# Tuning a minibinder against an Azospirillum response regulator

The starting design was a helical minibinder of 69 residues, sitting with its second and third helices against a response regulator from Azospirillum (the sequence used may be just one domain of that protein). Every structure and every effect on binding described here was computed, not measured.

Target sequence: MPIRVLIIEDEPLIVLDLKAILGELGCEVAAVAGTAEEALEAAGRERLDLILADIRLPGPMDGIDAVKAIQARARIPVLFVTGNWRELRDRGLPDAMAIGKPYLPSVLRQAIQTVMGQTVTGNGR

Starting binder: SRIEEAFEEHAEEVRAFYRKTRDKEGAIADARDQQREFLDLLDEEGVSPAEVRRFKREFAARVEEILSQ

The predicted pose of the binder on its target:
């Protein structure tokens, strides 16, 4: 069962890069959204296992707005592709996983694996 | 036109890079550099934001085509 990913990103070359890396990981790109509105529509239509999100998007809502709205309805792991950790904290996402741009493909792979395995087991014993 | 000619020149640089290296990650990075230079020209020429978005989509599609070869 492939991991189904929503990419929230408006830059087509970055989308191409993310698709290539996700393909190498055996993930399925279930949707690509270039605006927060498109992201909400996709999340309402698709079963999703992971969101990769940029903060900056065209239009009145940004990627943080989109993620918050999606997570209000479903708990889906999120990895932000941004170096602005302060903004994530200040806007009520202090525990959000993020990586910066530019990113190495290996760093992105590891971050995705970390986010997908972040479920606290409570059995560290 | 000057804009279309520049588009093809920048795309050919990416194609040449990929043909030589066969490095997809590197080719996408090179494509980002090529697009930045192309976008500087579009800005100098006063291209509308809508047309800039169209050129970004077209350039990415061309890069995807290059990487599929």
């Amino acid at each position: 069962m492939p991991i189904r990913v929503l990419i929230i990103e408006d830059e087509p070359l970055i989308v191409l890069d993310l698709k290539a890396i996700l393909g190498e990981l055996g993930c399925e790109v279930a949707a690509v959204a270039g605006t927060a509105e498109e992201a909400l529509e996709a999340a309402g239509r698709e079963r999703l296992d992971l969101i990769l999100a940029d903060i900056r998007l065209p239009g009145p809502m940004d990627g943080i707005d989109a993620v918050k709205a999606i997570q209000a309805r479903a708990r889906i792991p999120v990895l932000f592709v941004t170096g602005n950790w302060r903004e994530l904290r200040d806007r009520g996402l202090p525990d959000a996983m993020a990586i910066g741009k530019p990113y190495l493909p290996s760093v992105l792979r590891q971050a995705i694996q970390t986010v997908m395995g972040q479920t606290v087991t409570g059995n560290g014993r | 036109s000057r804009i279309e000619e520049a588009f093809e020149e920048h795309a050919e640089e990416v194609r040449a890079f990929y043909r030589k290296t066969r490095d997809k990650e590197g080719a996408i990075a090179d494509a980002r550099d090529q697009q930045r230079e192309f976008l500087d020209l579009l800005d100098e020429e006063g291209v509308s934001p809508a047309e800039v978005r169209r050129f970004k989509r077209e350039f990415a599609a061309r890069v995807e085509e290059i990487l599929s070869q």

The binder's A31, R32, Q35, F59, A60 and V63 gathered around the target's L13. Next to it, the target's P12 met the binder's K56, R57 and A60, while the target's L16 met I28, V63 and E64. Salt bridges ran from binder K56 to target E11, from binder R32 to target D17, and from binder E25 to target R109.

In each round, a script mutated the best binder so far, called the incumbent, and the variant was compared with it.

## Round 1: E25I + R32P + E64D

E25I + R32P + E64D was predicted to be severely damaging. The variant could not be placed reliably on the target. It had lost the side chains that paired with target R109 and D17, and gained a proline, which cannot donate a backbone hydrogen bond, within helix 2. Either could have hurt, as could the shorter acid beside target L16.

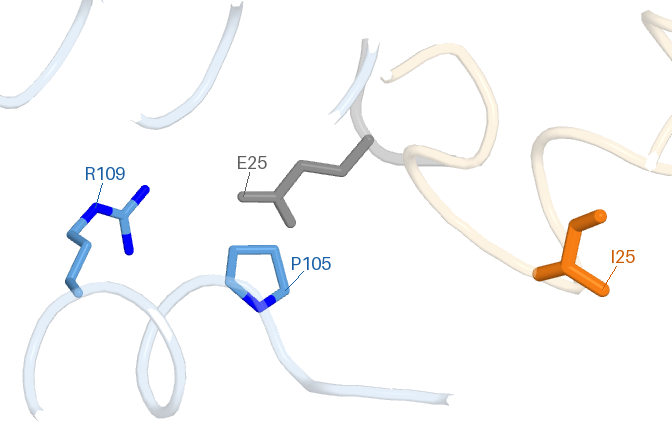
E25I overlaid on the incumbent's pose near target P105 and R109, with the old side chain in gray, the new one in orange and target residues in blue. Dashes in these pictures mark polar contacts in a single prediction; only those that persist from model to model count as bonds in the text.

## Round 2: E25L + I28L + A60G

The calculation strongly disfavored E25L + I28L + A60G. No convincing binding mode emerged. In the incumbent, E25 had paired with target R109, I28 had rested on target L16 and D17, and A60 had touched target P12 and L13. With all these sites altered together, the blame could not be assigned.

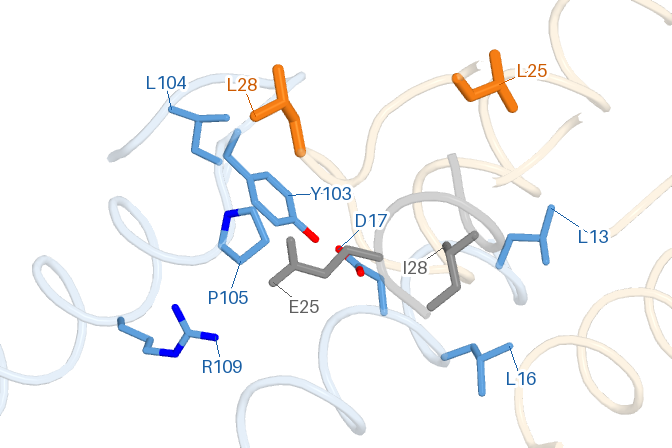
E25L and I28L superimposed on the incumbent's pose, with target L13, L16, D17, Y103, L104, P105 and R109.

## Round 3: I28F + A31S + R57F

I28F + A31S + R57F was expected to reduce affinity sharply. Aromatic rings replaced side chains that had lain against target L16, D17 and P12, and a polar serine replaced the alanine beside target L13. Crowding or a poorly satisfied hydroxyl might have been responsible, but the modelled complex was too uncertain to tell.

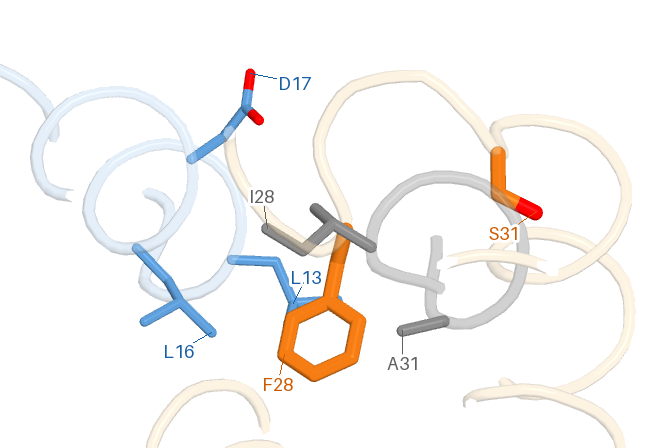
I28F and A31S overlaid on the incumbent's pose beside target L13, L16 and D17.

## Round 4: E25V

E25V alone was predicted to weaken binding greatly. The glutamate, on helix 2, had touched target P105 and formed a salt bridge with target R109; with valine, the binder had no dependable placement. Although E25 also lay near the target's like-charged E24, its attraction to the arginine apparently outweighed that repulsion.

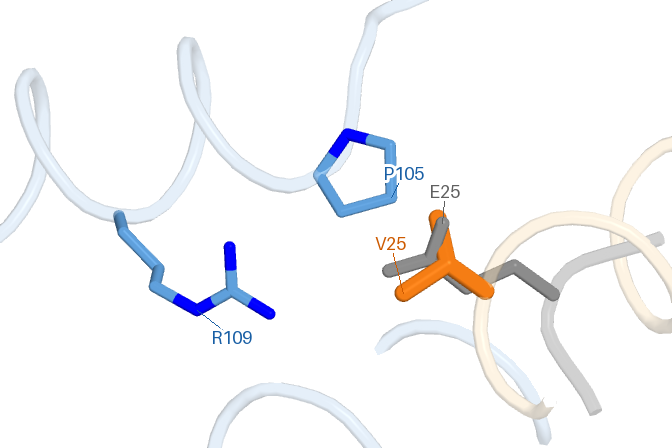
E25V set onto the incumbent's pose next to target P105 and R109.

## Round 5: A60V

A60V was heavily disfavored by the calculation, leaving the starting design as the incumbent. The alanine's methyl group had nestled against target P12 and L13, and no trustworthy complex was found for valine. A branched side chain probably needed more room than this close approach of helix 3 allowed.

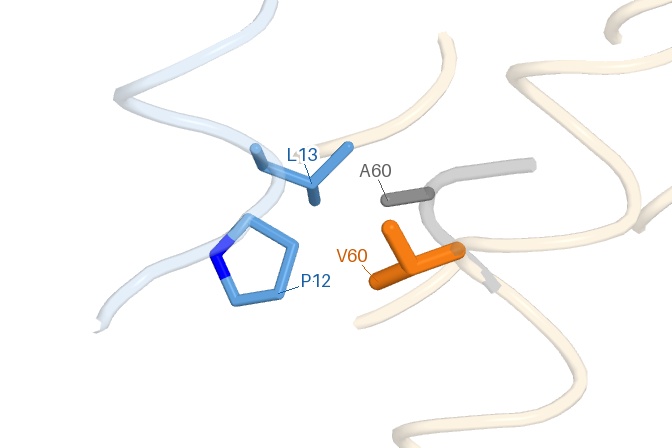
A60V with target P12 and L13.

## Round 6: R32F

R32F was predicted to strengthen binding greatly, and the variant became the incumbent. Arginine had touched target L13 and formed a salt bridge with D17. Phenylalanine gave up the charge pair, stayed in contact with both residues and also reached target I14. Covering the neighboring leucine and isoleucine with a broad nonpolar ring was probably worth more than a salt bridge that had to compete with water.

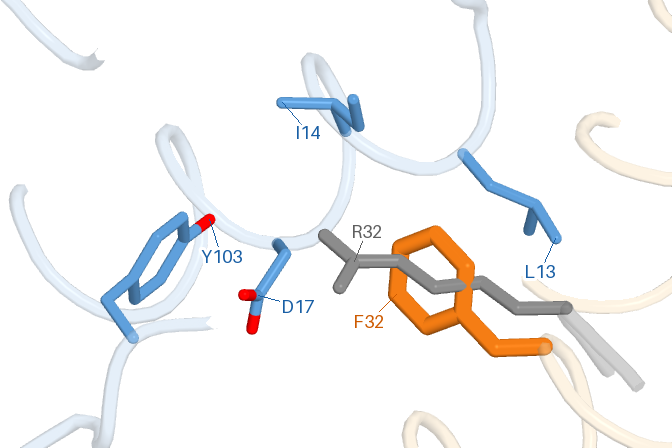
R32F among target L13, I14, D17 and Y103.

## Round 7: E65A

E65A was predicted to be tolerated, with essentially no change, and was not kept. Neither glutamate nor alanine at this helix 3 position made a lasting contact with the target, which likely explained the indifference.

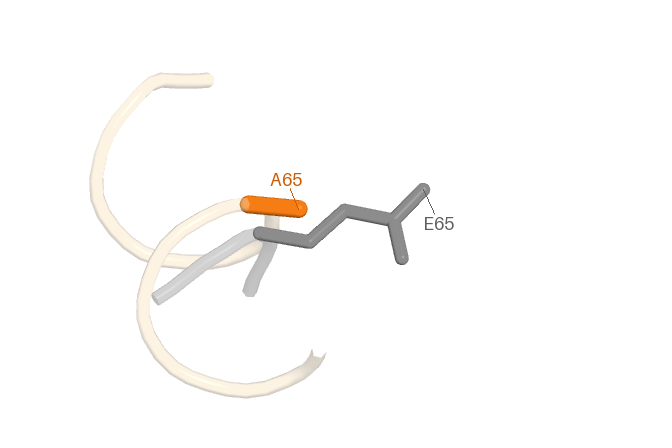
E65A, with no target residue near enough to be drawn.

## Round 8: D30L

D30L left the expected affinity about where it was, so the incumbent stayed. Position 30 belonged to helix 2, but it did not steadily engage the target before or after the mutation. Extra hydrophobic surface seemed to offer nothing without a partner to cover.

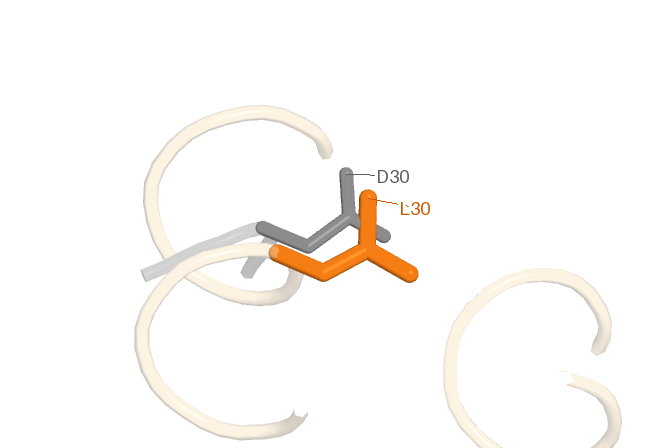
D30L, with no target residue within drawing range.

## Round 9: A31M

A31M was predicted to be highly damaging. Alanine had touched target L13, and methionine reached both L13 and L16, but the binder's V63 lost its own contact with L13. The longer side chain may have intruded on an already well-fitted cluster, gaining a contact at a neighbor's expense.

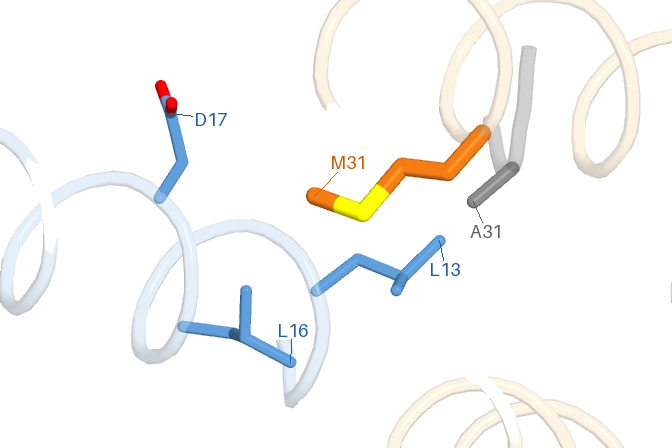
A31M beside target L13, L16 and D17.

## Round 10: F32L + K56E + A60Y

F32L + K56E + A60Y was expected to reduce affinity drastically. The variant had no credible docked arrangement. It removed the ring covering target L13 and I14, put a negative charge where lysine had paired with target E11, and introduced a large tyrosine next to target P12. Each was a plausible liability, though none was isolated here.

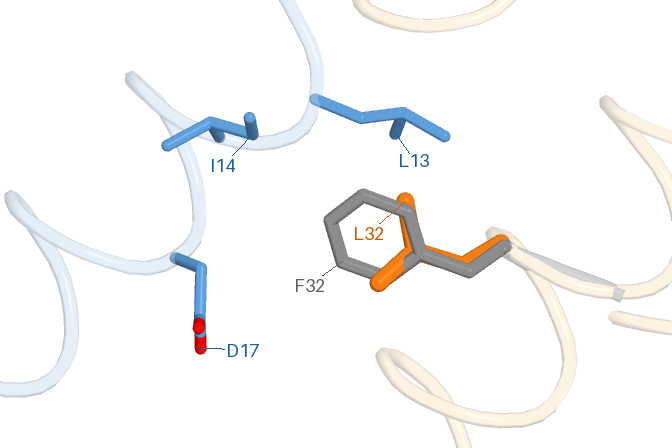
F32L overlaid on the incumbent's pose with target L13, I14 and D17.

## Round 11: A60P

The calculation strongly disfavored A60P. Alanine had fitted against target P12 and L13, whereas the proline variant could not be positioned with confidence. Proline likely distorted helix 3 or crowded the spot where it approached the target.

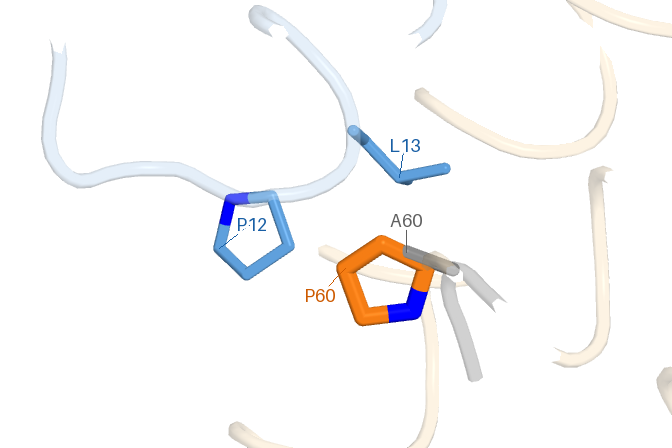
A60P superimposed on the incumbent's pose at target P12 and L13.

## Round 12: A31V + F32M + K56P

A31V + F32M + K56P was predicted to weaken binding severely. No reliable complex remained to inspect. The first two mutations reshaped the surface around target L13, while K56P removed the salt bridge to target E11 and put a helix-breaking residue into helix 3. Their individual costs were unknown.

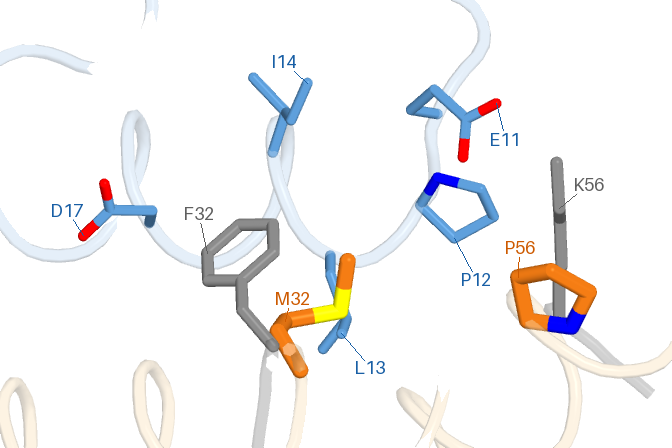
F32M and K56P set onto the incumbent's pose, with target E11, P12, L13, I14 and D17.

## Round 13: Y18F + I28M + E64D

Y18F + I28M + E64D was predicted to be advantageous, and all three mutations joined R32F in the new incumbent. In the previous one, I28 had steadily touched only target D17; methionine reached L13 and L16 as well. Position 18, on helix 1, had no persistent target contact either way, and D64 met target L16 as E64 had. A flexible methionine settling onto the leucines was a plausible source of the gain, but no variant tested it alone.

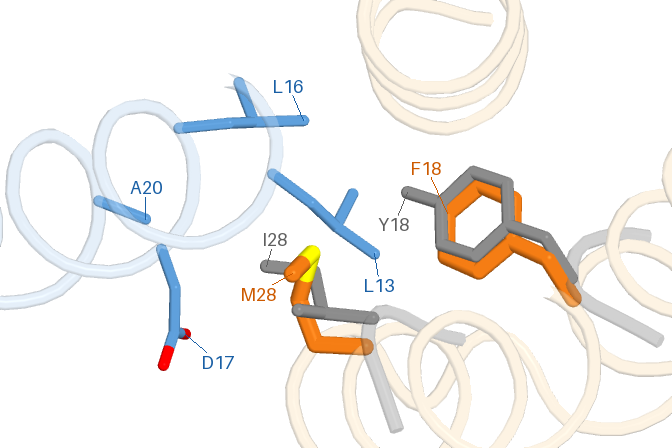
I28M and Y18F, with target L13, L16, D17 and A20.

## Round 14: E25L + A60M + D64V

E25L + A60M + D64V was expected to reduce affinity steeply. The binder's position on the target became uncertain. Losing the salt bridge to target R109 and enlarging the residue facing target P12 and L13 echoed rounds 4 and 5. The effect of replacing the aspartate beside target L16 could not be separated from these.

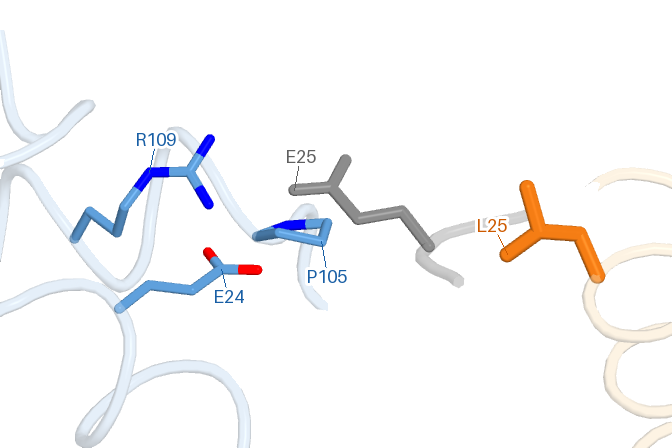
E25L overlaid on the incumbent's pose near target E24, P105 and R109.

## Round 15: Q35N

Q35N was predicted to be very damaging. Glutamine had leaned on target L13 from helix 2, and the asparagine variant yielded no well-defined complex. Asparagine keeps the amide but is one methylene shorter and less suited to helices, so lost reach or a less stable helix may have been the cause.

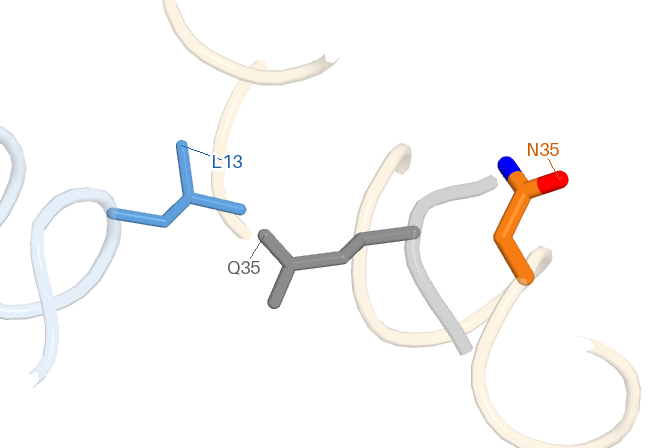
Q35N superimposed on the incumbent's pose beside target L13.

## Round 16: E25I + Q35E + R57P

E25I + Q35E + R57P was disfavored by a wide margin in the calculation. With no dependable complex, only the old contacts offered clues. The variant dropped the partner of target R109, charged a side chain that had lain on target L13, and swapped the arginine against target P12 for a proline within helix 3. Any of these could have contributed.

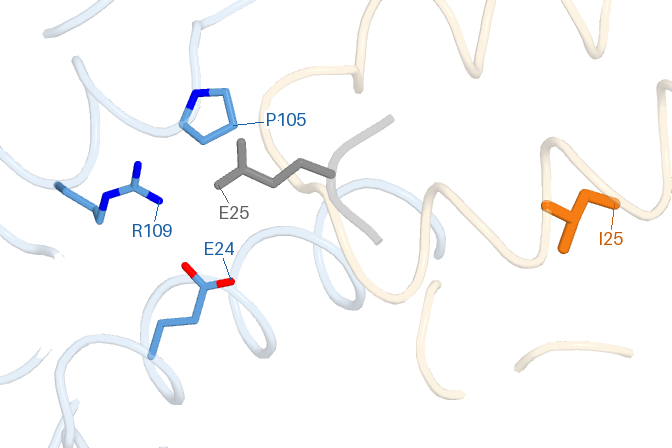
E25I set onto the incumbent's pose with target E24, P105 and R109.

## Round 17: A60G

A60G was predicted to weaken binding, though the drop was less severe than with valine or proline. Where alanine had sat snugly on target P12 and L13, glycine only grazed P12, L13 and L16, and the binder's K56 lost its contact with P12. Alanine's methyl group appeared to fill a small space that glycine left empty, and glycine may also have loosened the helix.

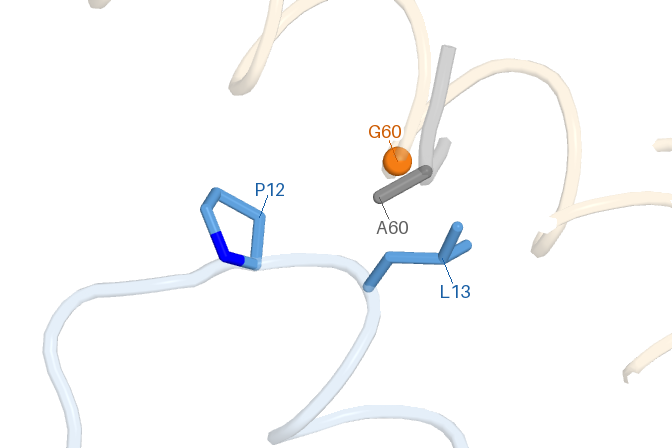
A60G facing target P12 and L13.

## Round 18: E25N + F32M + D64L

E25N + F32M + D64L was expected to reduce affinity greatly. N25 still touched target P105 but made no salt bridge with R109. M32 met target L13, I14 and D17 just as phenylalanine had, and L64 stayed on target L16. Elsewhere, the binder's R57 lost contact with target P12. The missing charge pair fitted the earlier results at position 25, although the other mutations could have shared the blame.

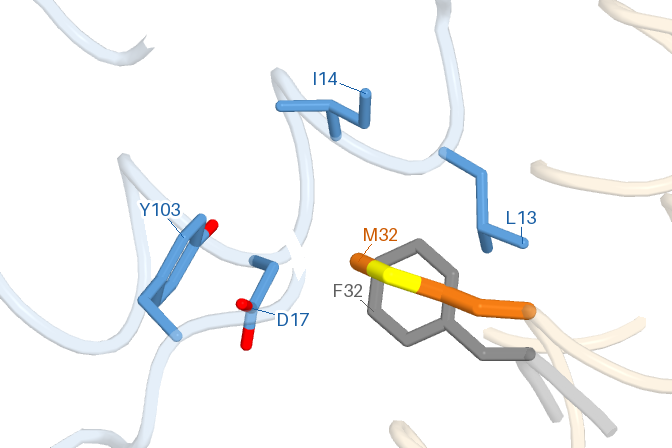
F32M with target L13, I14, D17 and Y103.

## Round 19: E25L

E25L by itself was predicted to be severely damaging, and the incumbent stood. Without the glutamate that had engaged target P105 and R109, no convincing complex emerged. Leucine suits helices much better than valine does, yet both fared badly, pointing to the lost salt bridge as the likely common cause.

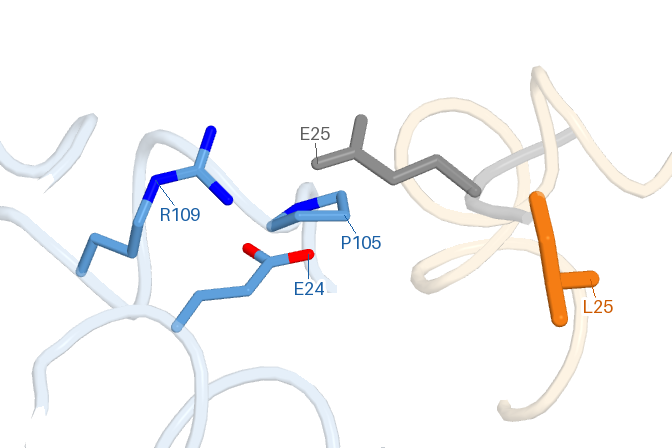
E25L superimposed on the incumbent's pose beside target E24, P105 and R109.

## The final design and what this target wants

The best design was the round 13 variant, carrying Y18F + I28M + R32F + E64D. It was predicted to bind far more strongly than the starting design, through a confidently modelled interface.

Final binder: SRIEEAFEEHAEEVRAFFRKTRDKEGAMADAFDQQREFLDLLDEEGVSPAEVRRFKREFAARVDEILSQ

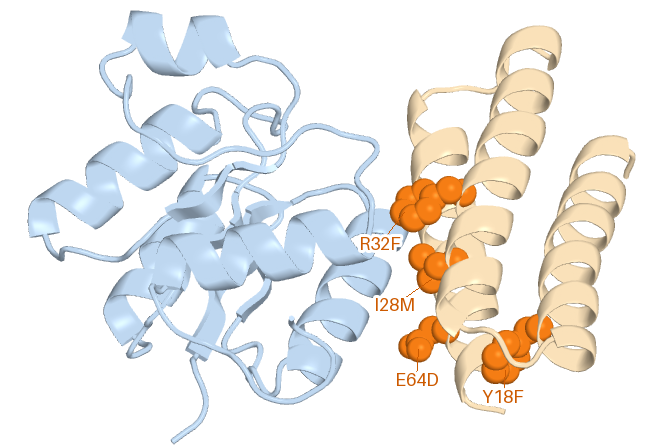
The whole final complex, with the target in pale blue, the binder in pale orange and side chains that differ from the start as orange spheres.

The predictions favored a close, largely nonpolar fit around target L13 and its neighbors P12, I14 and L16. The clearest gain came from an aromatic ring at binder position 32, even at the price of a salt bridge. Methionine at 28 extended the coverage, though it was favored only as part of a combination. Alanine was preferred at 31 and 60, and glutamine over asparagine at 35. Binder F59 and V63 completed the cluster but were never varied.

Among charged binder residues, the predictions favored keeping E25 opposite target R109. K56 paired with target E11, R57 lay on target P12 and D64 on target L16, but these positions were only mutated alongside others, so their requirements were less certain.

The calculation argued against removing the acid at 25, adding bulk at 31 or 60, trimming 35 or 60, and placing proline in the contacting helices. Single mutations away from the interface, at 30 and 65, brought no predicted benefit.